A protein surface that mixes nonpolar and charged side chains poses two chemical problems: a binder must cover the nonpolar groups closely, and it must replace the hydrogen bonds to water that buried polar groups lose. The target here, a chromosome partitioning protein from Pseudomonadota, offered such a surface across helices and neighboring loops. The binder was a nanobody. All structures and binding effects described here were predicted by computation, and none was measured.

Target sequence: MPVISLVSPKGGAGKTTASVVLAGEFAQTGEEVTIIDADPNTPVVTWAARPNKPNNIKVITDKSEETILDNIKEASKTSKLVIVDLEGTANMRVTYAISQSDLVLIPVKPSMLDAKEAAKAISLVRRTEDMSSRKIPYAVIFSQMPAALVTKNFKDIAIQFQRLDVPVLDVQMIDREAYRTIFSIGGTIHTLTDKQVGGLEAARANALSFAQAVIGRLKSKQIAAA

Starting nanobody: EVQLVESGGGLVQPGGSLRLSCAASDYNFSELSLGWYRQAPGKGREFVAAIGTSGSTRYADSVKGRFTISRDNSKNTVYLQMNSLRAEDTAVYYCAAWDLGRGFRLYWGQGTQVTVSS

Predicted structure:
Amino acid sequence: MPVISLVSPKGGAGKTTASVVLAGEFAQTGEEVTIIDADPNTPVVTWAARPNKPNNIKVITDKSEETILDNIKEASKTSKLVIVDLEGTANMRVTYAISQSDLVLIPVKPSMLDAKEAAKAISLVRRTEDMSSRKIPYAVIFSQMPAALVTKNFKDIAIQFQRLDVPVLDVQMIDREAYRTIFSIGGTIHTLTDKQVGGLEAARANALSFAQAVIGRLKSKQIAAA
Amino acid sequence: EVQLVESGGGLVQPGGSLRLSCAASDYNFSELSLGWYRQAPGKGREFVAAIGTSGSTRYADSVKGRFTISRDNSKNTVYLQMNSLRAEDTAVYYCAAWDLGRGFRLYWGQGTQVTVSS
């Protein structure tokens, strides 16, 4: 079963939002999904304690490099998707989780300063490849993108990543109020109502496109590995 | 592509029952996750129920205990048994399929009308 790790070197880049939104899209299918909350601040556990979490999203906490591999292995036996919500700190637990990932996603805000911080997460993936002697697929996902036209500054950042051969996901996570609302009242963008937040249809379309891009990236790598 | 054809909609009295069927035209039906959504006039499309490839199910709170989703892989068909129907269940019901093996693609049927009225 695929294992996807989300890694961000800087807080507020949308790591946990991406984890929960992806799980929420997958849960719409009725399939089991597990999120392993491996962030010291336990943001996914905090979200899960609120009402309306779908019963087919399971959340477990991991706090140790001695348990992370076993937790991933056990979740992979019962879940169609395993998501690991990682801190961005270079440590053995994060390295072990990355080593077991079929894809590492690195959320980045669309600014040059935040793009430079992403290099730390990319470096961690590349060092983990060296230590594990296997290629670890990864991609940057731009988060908190404005809904308006793509800016020239964003295009310049995207060109820089392309020049550095940094893989970038074809879909961005747009800045949507619904993505924030699930962290205040619980549930997923599919348990919210139009009375609770506006723009749900656009948020749901963006979330679906995001999940499709993620799954499409996994399929491409698995085909190439075979 | 996956083609989905719903049937079984109609007019039913409050408290009555209705069974919806959705036939899928896909050779890999067992690899599809399947669901039902509904749309009342002037409202957005609302989740009703889903059934995964392993048979695990999920229901909207508004239908729990009254509706049952099931699948028959030998007939390439997903069902929605609707019991204890209420006026607020009136909507067009859409079959949905997620193709997890082919890029997480989402497919919709054309819909079938369910009307709950005295």

Residues are numbered sequentially along each chain, without an antibody numbering scheme. Initially, the nanobody's CDR3 loop lay against target F26, T29 and the helix bearing L208 and I215, while CDR1 and CDR2 made hydrogen bonds to target E31. Each variant was built from and compared with the best design so far, called the reference.

## Variant 1: G52L and L100F

Combining G52L in CDR2 with L100F in CDR3 ranked far worse. In the reference, G52 grazed target T29, G30 and E31, and L100 rested against target F26 and E31. The variant could not be placed reliably, and this pair alone could not show which replacement was responsible.

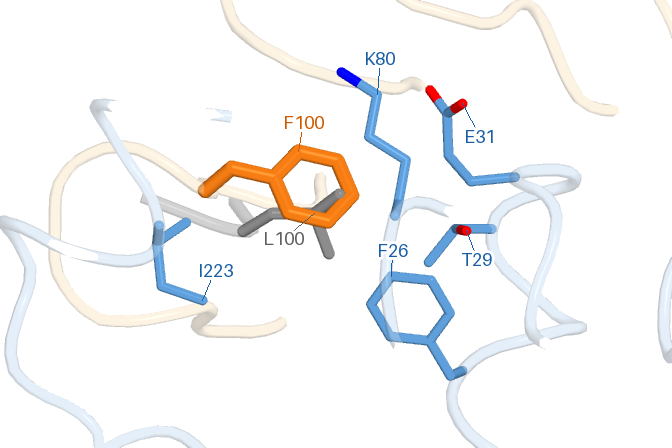
L100F near target F26, T29, E31, K80 and I223, with the old side chain gray, the new one orange and target residues blue. Here and below, any dashes link polar atoms that lie close in one sampled model; some don't hold up in repeat predictions, and the text doesn't count them.

## Variant 2: G52L

By itself, G52L also ranked far worse. It again left the binding geometry uncertain, so it sufficed to explain the previous result. Glycine has no side chain, and leucine probably found no room so close to target residues 29 to 31.

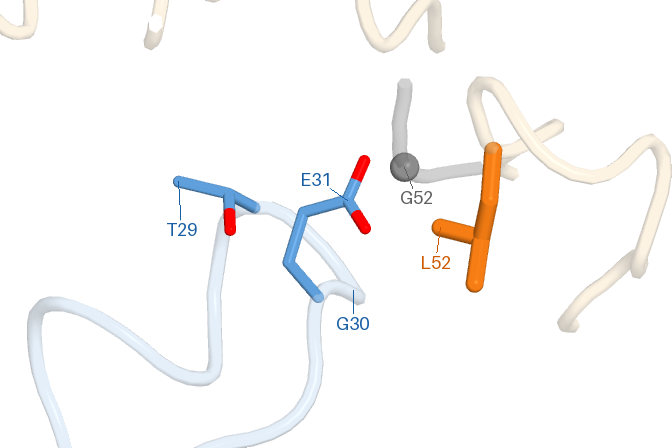
G52L beside target T29, G30 and E31.

## Variant 3: S33L

The CDR1 replacement S33L ranked far below the reference. Serine had touched target T29 and hydrogen-bonded to target E31, whereas leucine gave no dependable model of the complex. Its branched bulk may have crowded that junction.

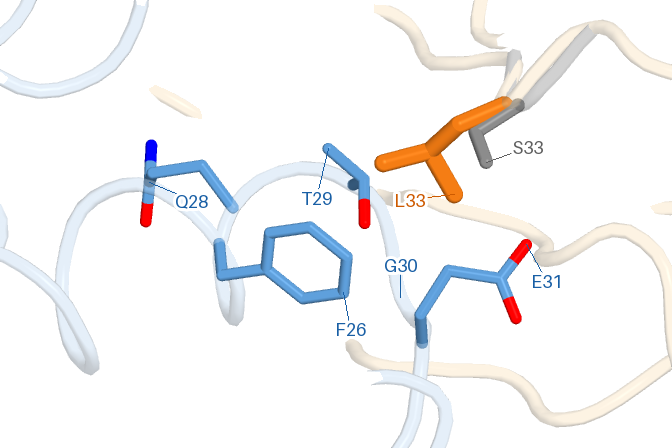
S33L, laid onto the reference pose, near target F26, T29 and E31.

## Variant 4: R58D

With R58D in CDR2, the design ranked worse. Arginine had hydrogen-bonded to target Q28 and leaned against target P54. The variant's placement was uncertain, but aspartate, short and oppositely charged, would be unlikely to reproduce either interaction.

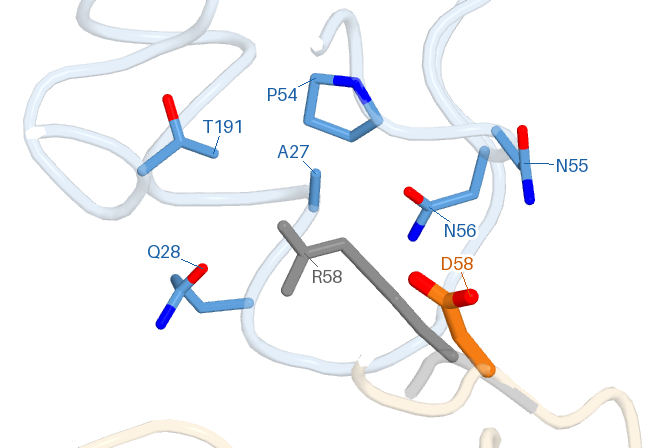
R58D near target Q28, P54 and N56.

## Variant 5: L100F and G101L

Together, the CDR3 replacements L100F and G101L ranked better, and both were carried forward. F100 kept leucine's contacts with target F26 and E31 and added T29, K80 and I223. Where G101 had only brushed target K219, L101 rested on target A224. Broader nonpolar coverage plausibly helped, although neither replacement could be credited separately.

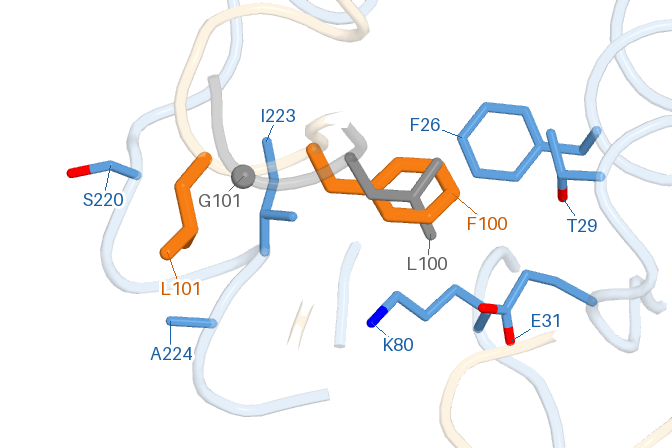
L100F and G101L among target F26, T29, E31, K80, I223 and A224.

## Variant 6: T53P

Introducing T53P into CDR2 made the ranking far worse. Threonine had lain against target E31 and hydrogen-bonded to it through both backbone and side chain. Proline lacks a hydroxyl and a backbone NH and restricts loop shape, which may explain why no reliable complex emerged.

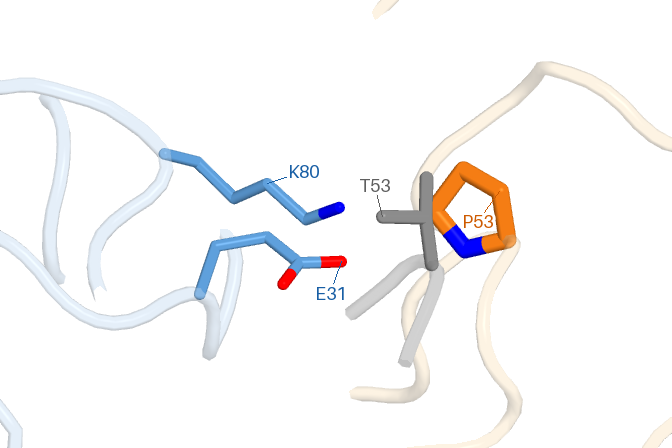
T53P beside target E31 and K80.

## Variant 7: S33A

The CDR1 replacement S33A ranked better and joined the reference. Alanine kept the contact with target T29 but gave up the hydrogen bond to target E31. That bond may not have repaid the cost of stripping water from serine's hydroxyl. Taken with S33L, the result suggested that small size mattered here more than hydrogen bonding.

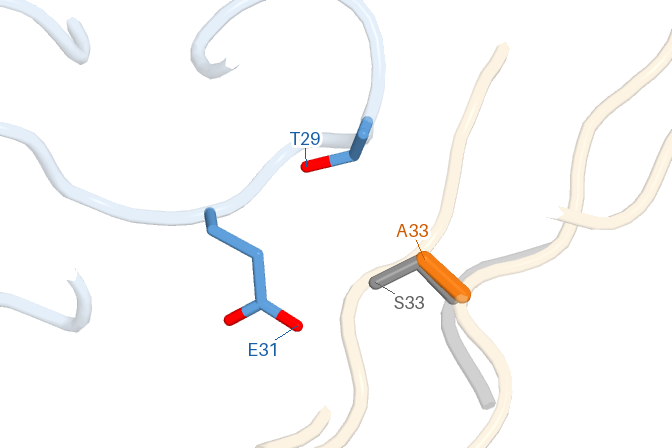
S33A beside target T29 and E31.

## Variant 8: A50Y and F104W

A far worse ranking followed A50Y in CDR2 combined with F104W in CDR3. A50 had sat against target T29. F104 had contacted target E25, F26, T29, L208, A211, Q212 and I215, with a backbone hydrogen bond to Q212. The variant had no trustworthy placement, and either enlargement could have overfilled its space.

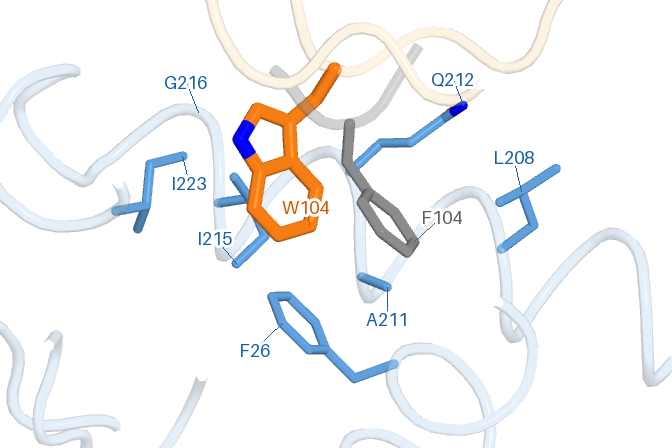
F104W, laid onto the reference pose, near target F26, L208, A211, Q212 and I215.

## Variant 9: S54R

The ranking hardly moved with S54R in CDR2, and the reference stayed. Serine had skimmed target E31, while arginine reached the backbone of target K77 and formed a hydrogen bond. Such a bond at the rim competes with water and restrains a flexible side chain, so its net value was probably small.

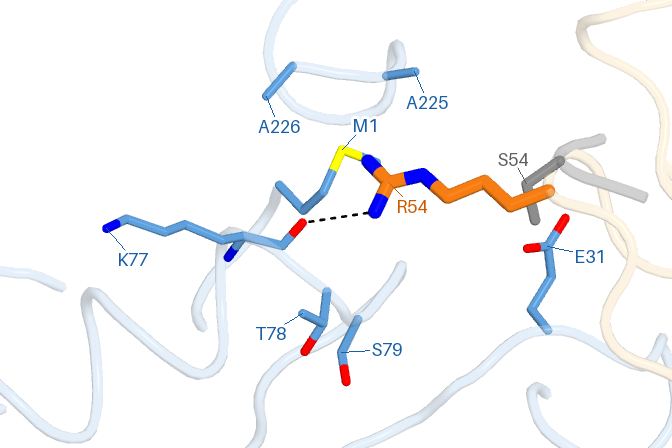
S54R near target E31, K77, T78 and S79.

## Variant 10: F100G

Removing a CDR3 side chain through F100G ranked far worse. The ring had spanned target F26, T29, E31, K80 and I223, and without it the complex was poorly defined. Glycine presumably left this surface uncovered and loosened the loop.

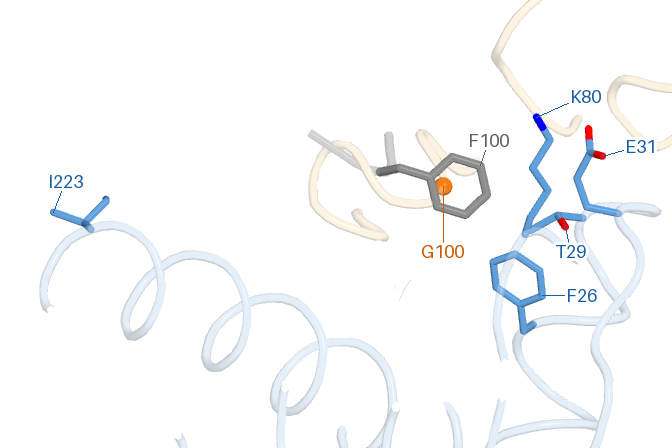
F100G near target F26, T29, E31, K80 and I223.

## Variant 11: F104L

F104L, in CDR3, ranked better and became part of the reference. The nanobody shifted on the target. Leucine retained target F26 and I215 and gained P2 and L218, giving up phenylalanine's other contacts, including the backbone bond to Q212.

Elsewhere, framework residues Y37 and R45 met target L208, and framework K43 met target E201. Binder A33 and F100 left target T29, and binder S56 lost its hydrogen bond to the backbone of target G30. Leucine's smaller, branched shape apparently suited a different hydrophobic niche, so the gain may have belonged to the whole rearrangement.

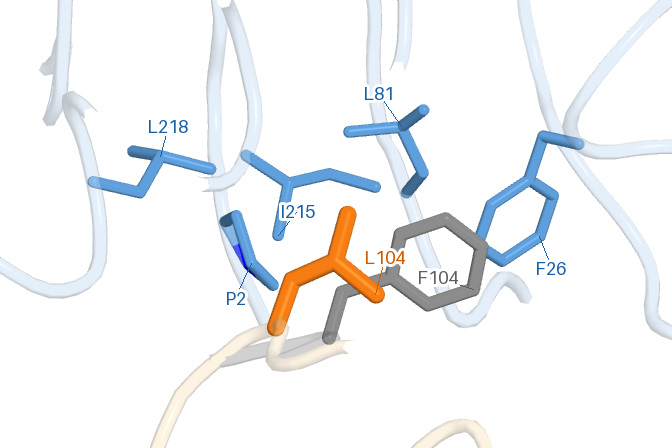
F104L among target P2, F26, L81, I215 and L218, with the old binder laid onto the new pose.

## Variant 12: R105K

The CDR3 replacement R105K ranked far worse. Arginine had only lightly touched target I215, K219 and Q222, and lysine made no persistent contact. The nanobody moved, regaining earlier contacts with target T29, G30 and P54 but losing the framework contacts with L208 and E201. Since the charge was unchanged, arginine's shape may have supported the reference arrangement, although its own contacts explained little.

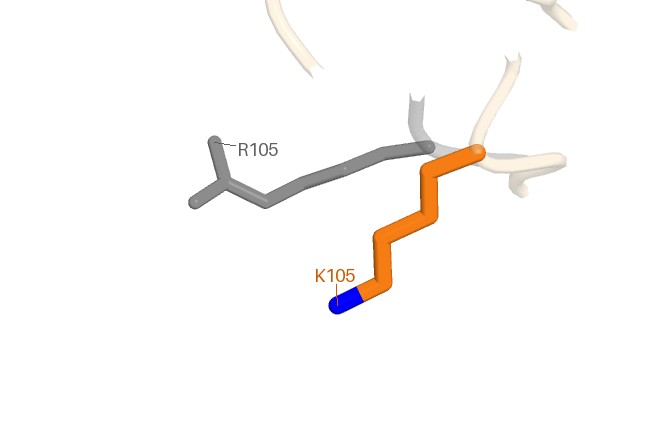
R105K, with the old binder laid onto the new pose and no target residue close enough to draw.

## Variant 13: S56H

With S56H in CDR2, the ranking was far worse. Serine had made only glancing contact with target G30, and the histidine variant could not be positioned with confidence. The ring may have been too large, but such slight contact offered little evidence.

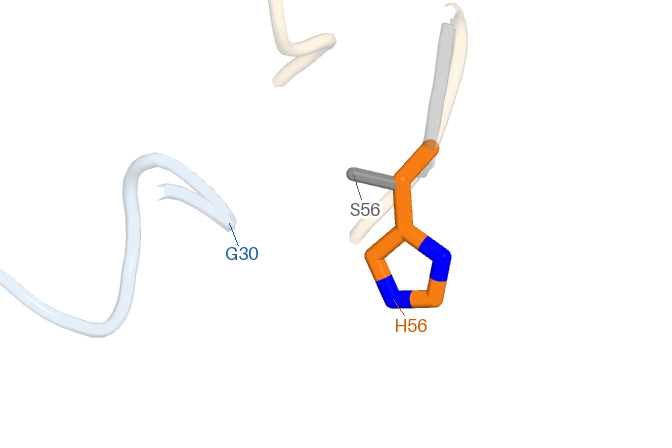
S56H beside target G30, with the variant laid onto the reference pose.

## Variant 14: Y107R

Y107R, at the end of CDR3, ranked far worse. Neither side chain made lasting contact with the target, yet the nanobody shifted. Binder A33, S56 and R58 gained interactions with target T29, E32 and Q28, respectively, while the framework lost L208 and E201. The effect was presumably indirect, perhaps because tyrosine helped shape CDR3.

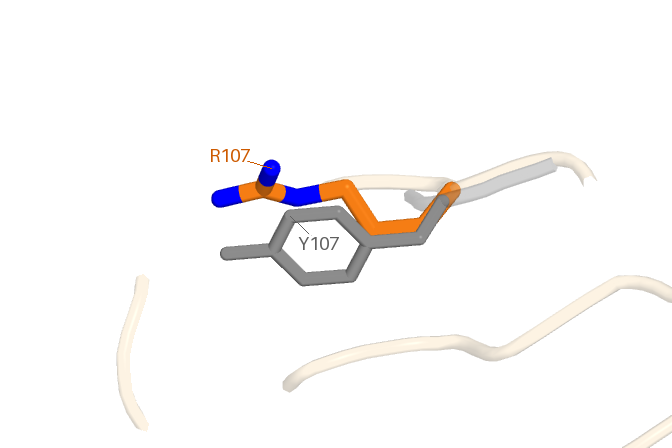
Y107R, with the old binder laid onto the new pose and no target residue near enough to draw.

## Variant 15: S54Y and W98M

Pairing S54Y in CDR2 with W98M in CDR3 ranked far below the reference. S54 had scarcely met target E31, whereas W98 had covered target F26, T29 and I215. No credible arrangement was found. Losing the broad, rigid indole was a plausible cause, but tyrosine's effect was not separated from it.

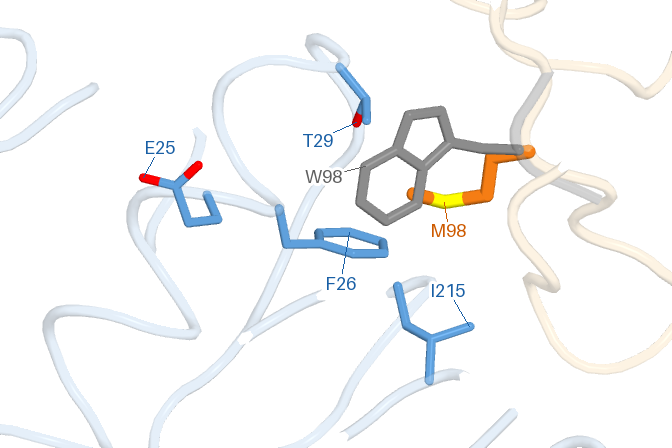
W98M, laid onto the reference pose, near target E25, F26, T29 and I215.

## Variant 16: F100W and L104I

The CDR3 pair F100W and L104I ranked far worse. Tryptophan reached the same target residues as phenylalanine: F26, E31 and K80. Isoleucine kept target F26 and I215 but lost P2 and L218. Binder R45 also left target L208, and binder W98 left I215. Branching closer to the backbone may have shortened residue 104's reach, though the larger ring could also have disturbed the loop.

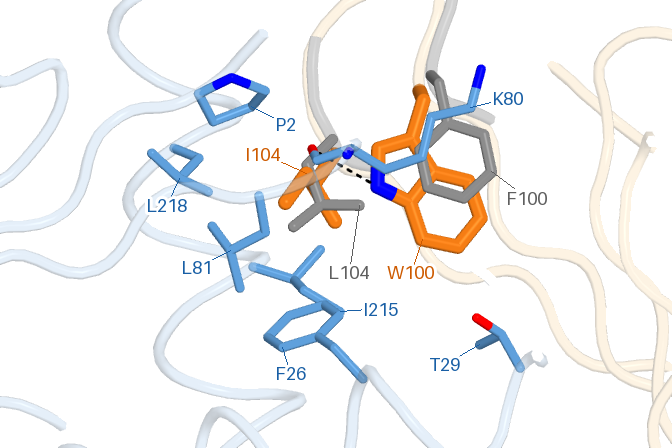
F100W and L104I among target P2, F26, K80, I215 and L218.

## Variant 17: L106W

L106W, in CDR3, ranked about level with the reference and was not retained. Tryptophan added target L208 and A211 to leucine's contacts with Q212 and I215, but binder W98 lost target F26 and I215. The gain at one position seemed to be offset at another.

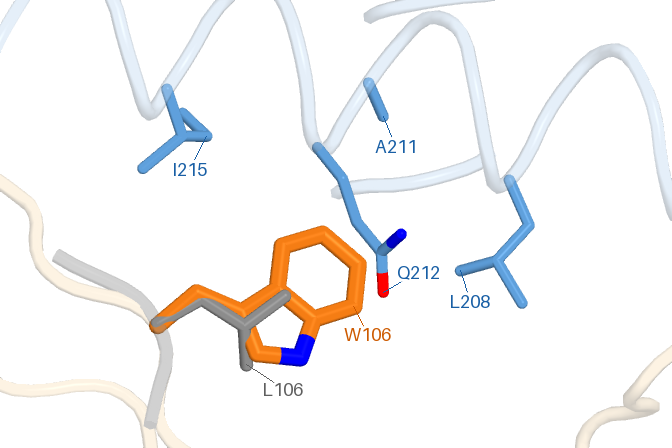
L106W against target L208, A211, Q212 and I215.

## What the target favors

The best design was variant 11, carrying S33A, L100F, G101L and F104L. It ranked far better than the start, and its interface was predicted with confidence.

Final nanobody: EVQLVESGGGLVQPGGSLRLSCAASDYNFSELALGWYRQAPGKGREFVAAIGTSGSTRYADSVKGRFTISRDNSKNTVYLQMNSLRAEDTAVYYCAAWDFLRGLRLYWGQGTQVTVSS

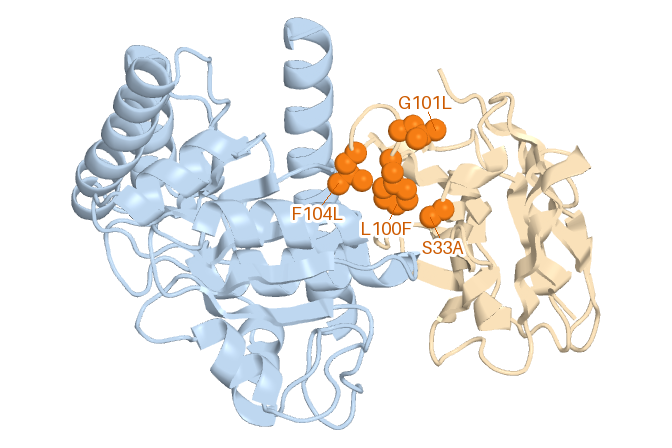
The final complex, with the target pale blue, the binder pale orange and side chains that differ from the start as orange spheres.

The predictions favored a closely fitted hydrophobic CDR3 around target F26 and I215: tryptophan at binder position 98, phenylalanine at 100 (gained together with leucine at 101), and leucine at 104 reaching target P2 and L218. Position 106 accepted leucine or tryptophan.

Polar and framework contacts surrounded this core. Binder T53 hydrogen-bonded to target E31, R58 to target N56, and W108 to target Q212. Binder Y37 and R45 covered target L208, and K43 formed a salt bridge with target E201, although binder E46 placed a like charge nearby.

The predictions also favored small side chains at binder positions 33, 52 and 56, and keeping R105 and Y107 despite their minimal target contact. They argued against proline at 53, aspartate at 58, glycine at 100, and enlarging 50 and 104 together. Added bulk or an extra hydrogen bond did not by itself improve predicted binding, which seemed to depend on how each side chain fitted with its neighbors.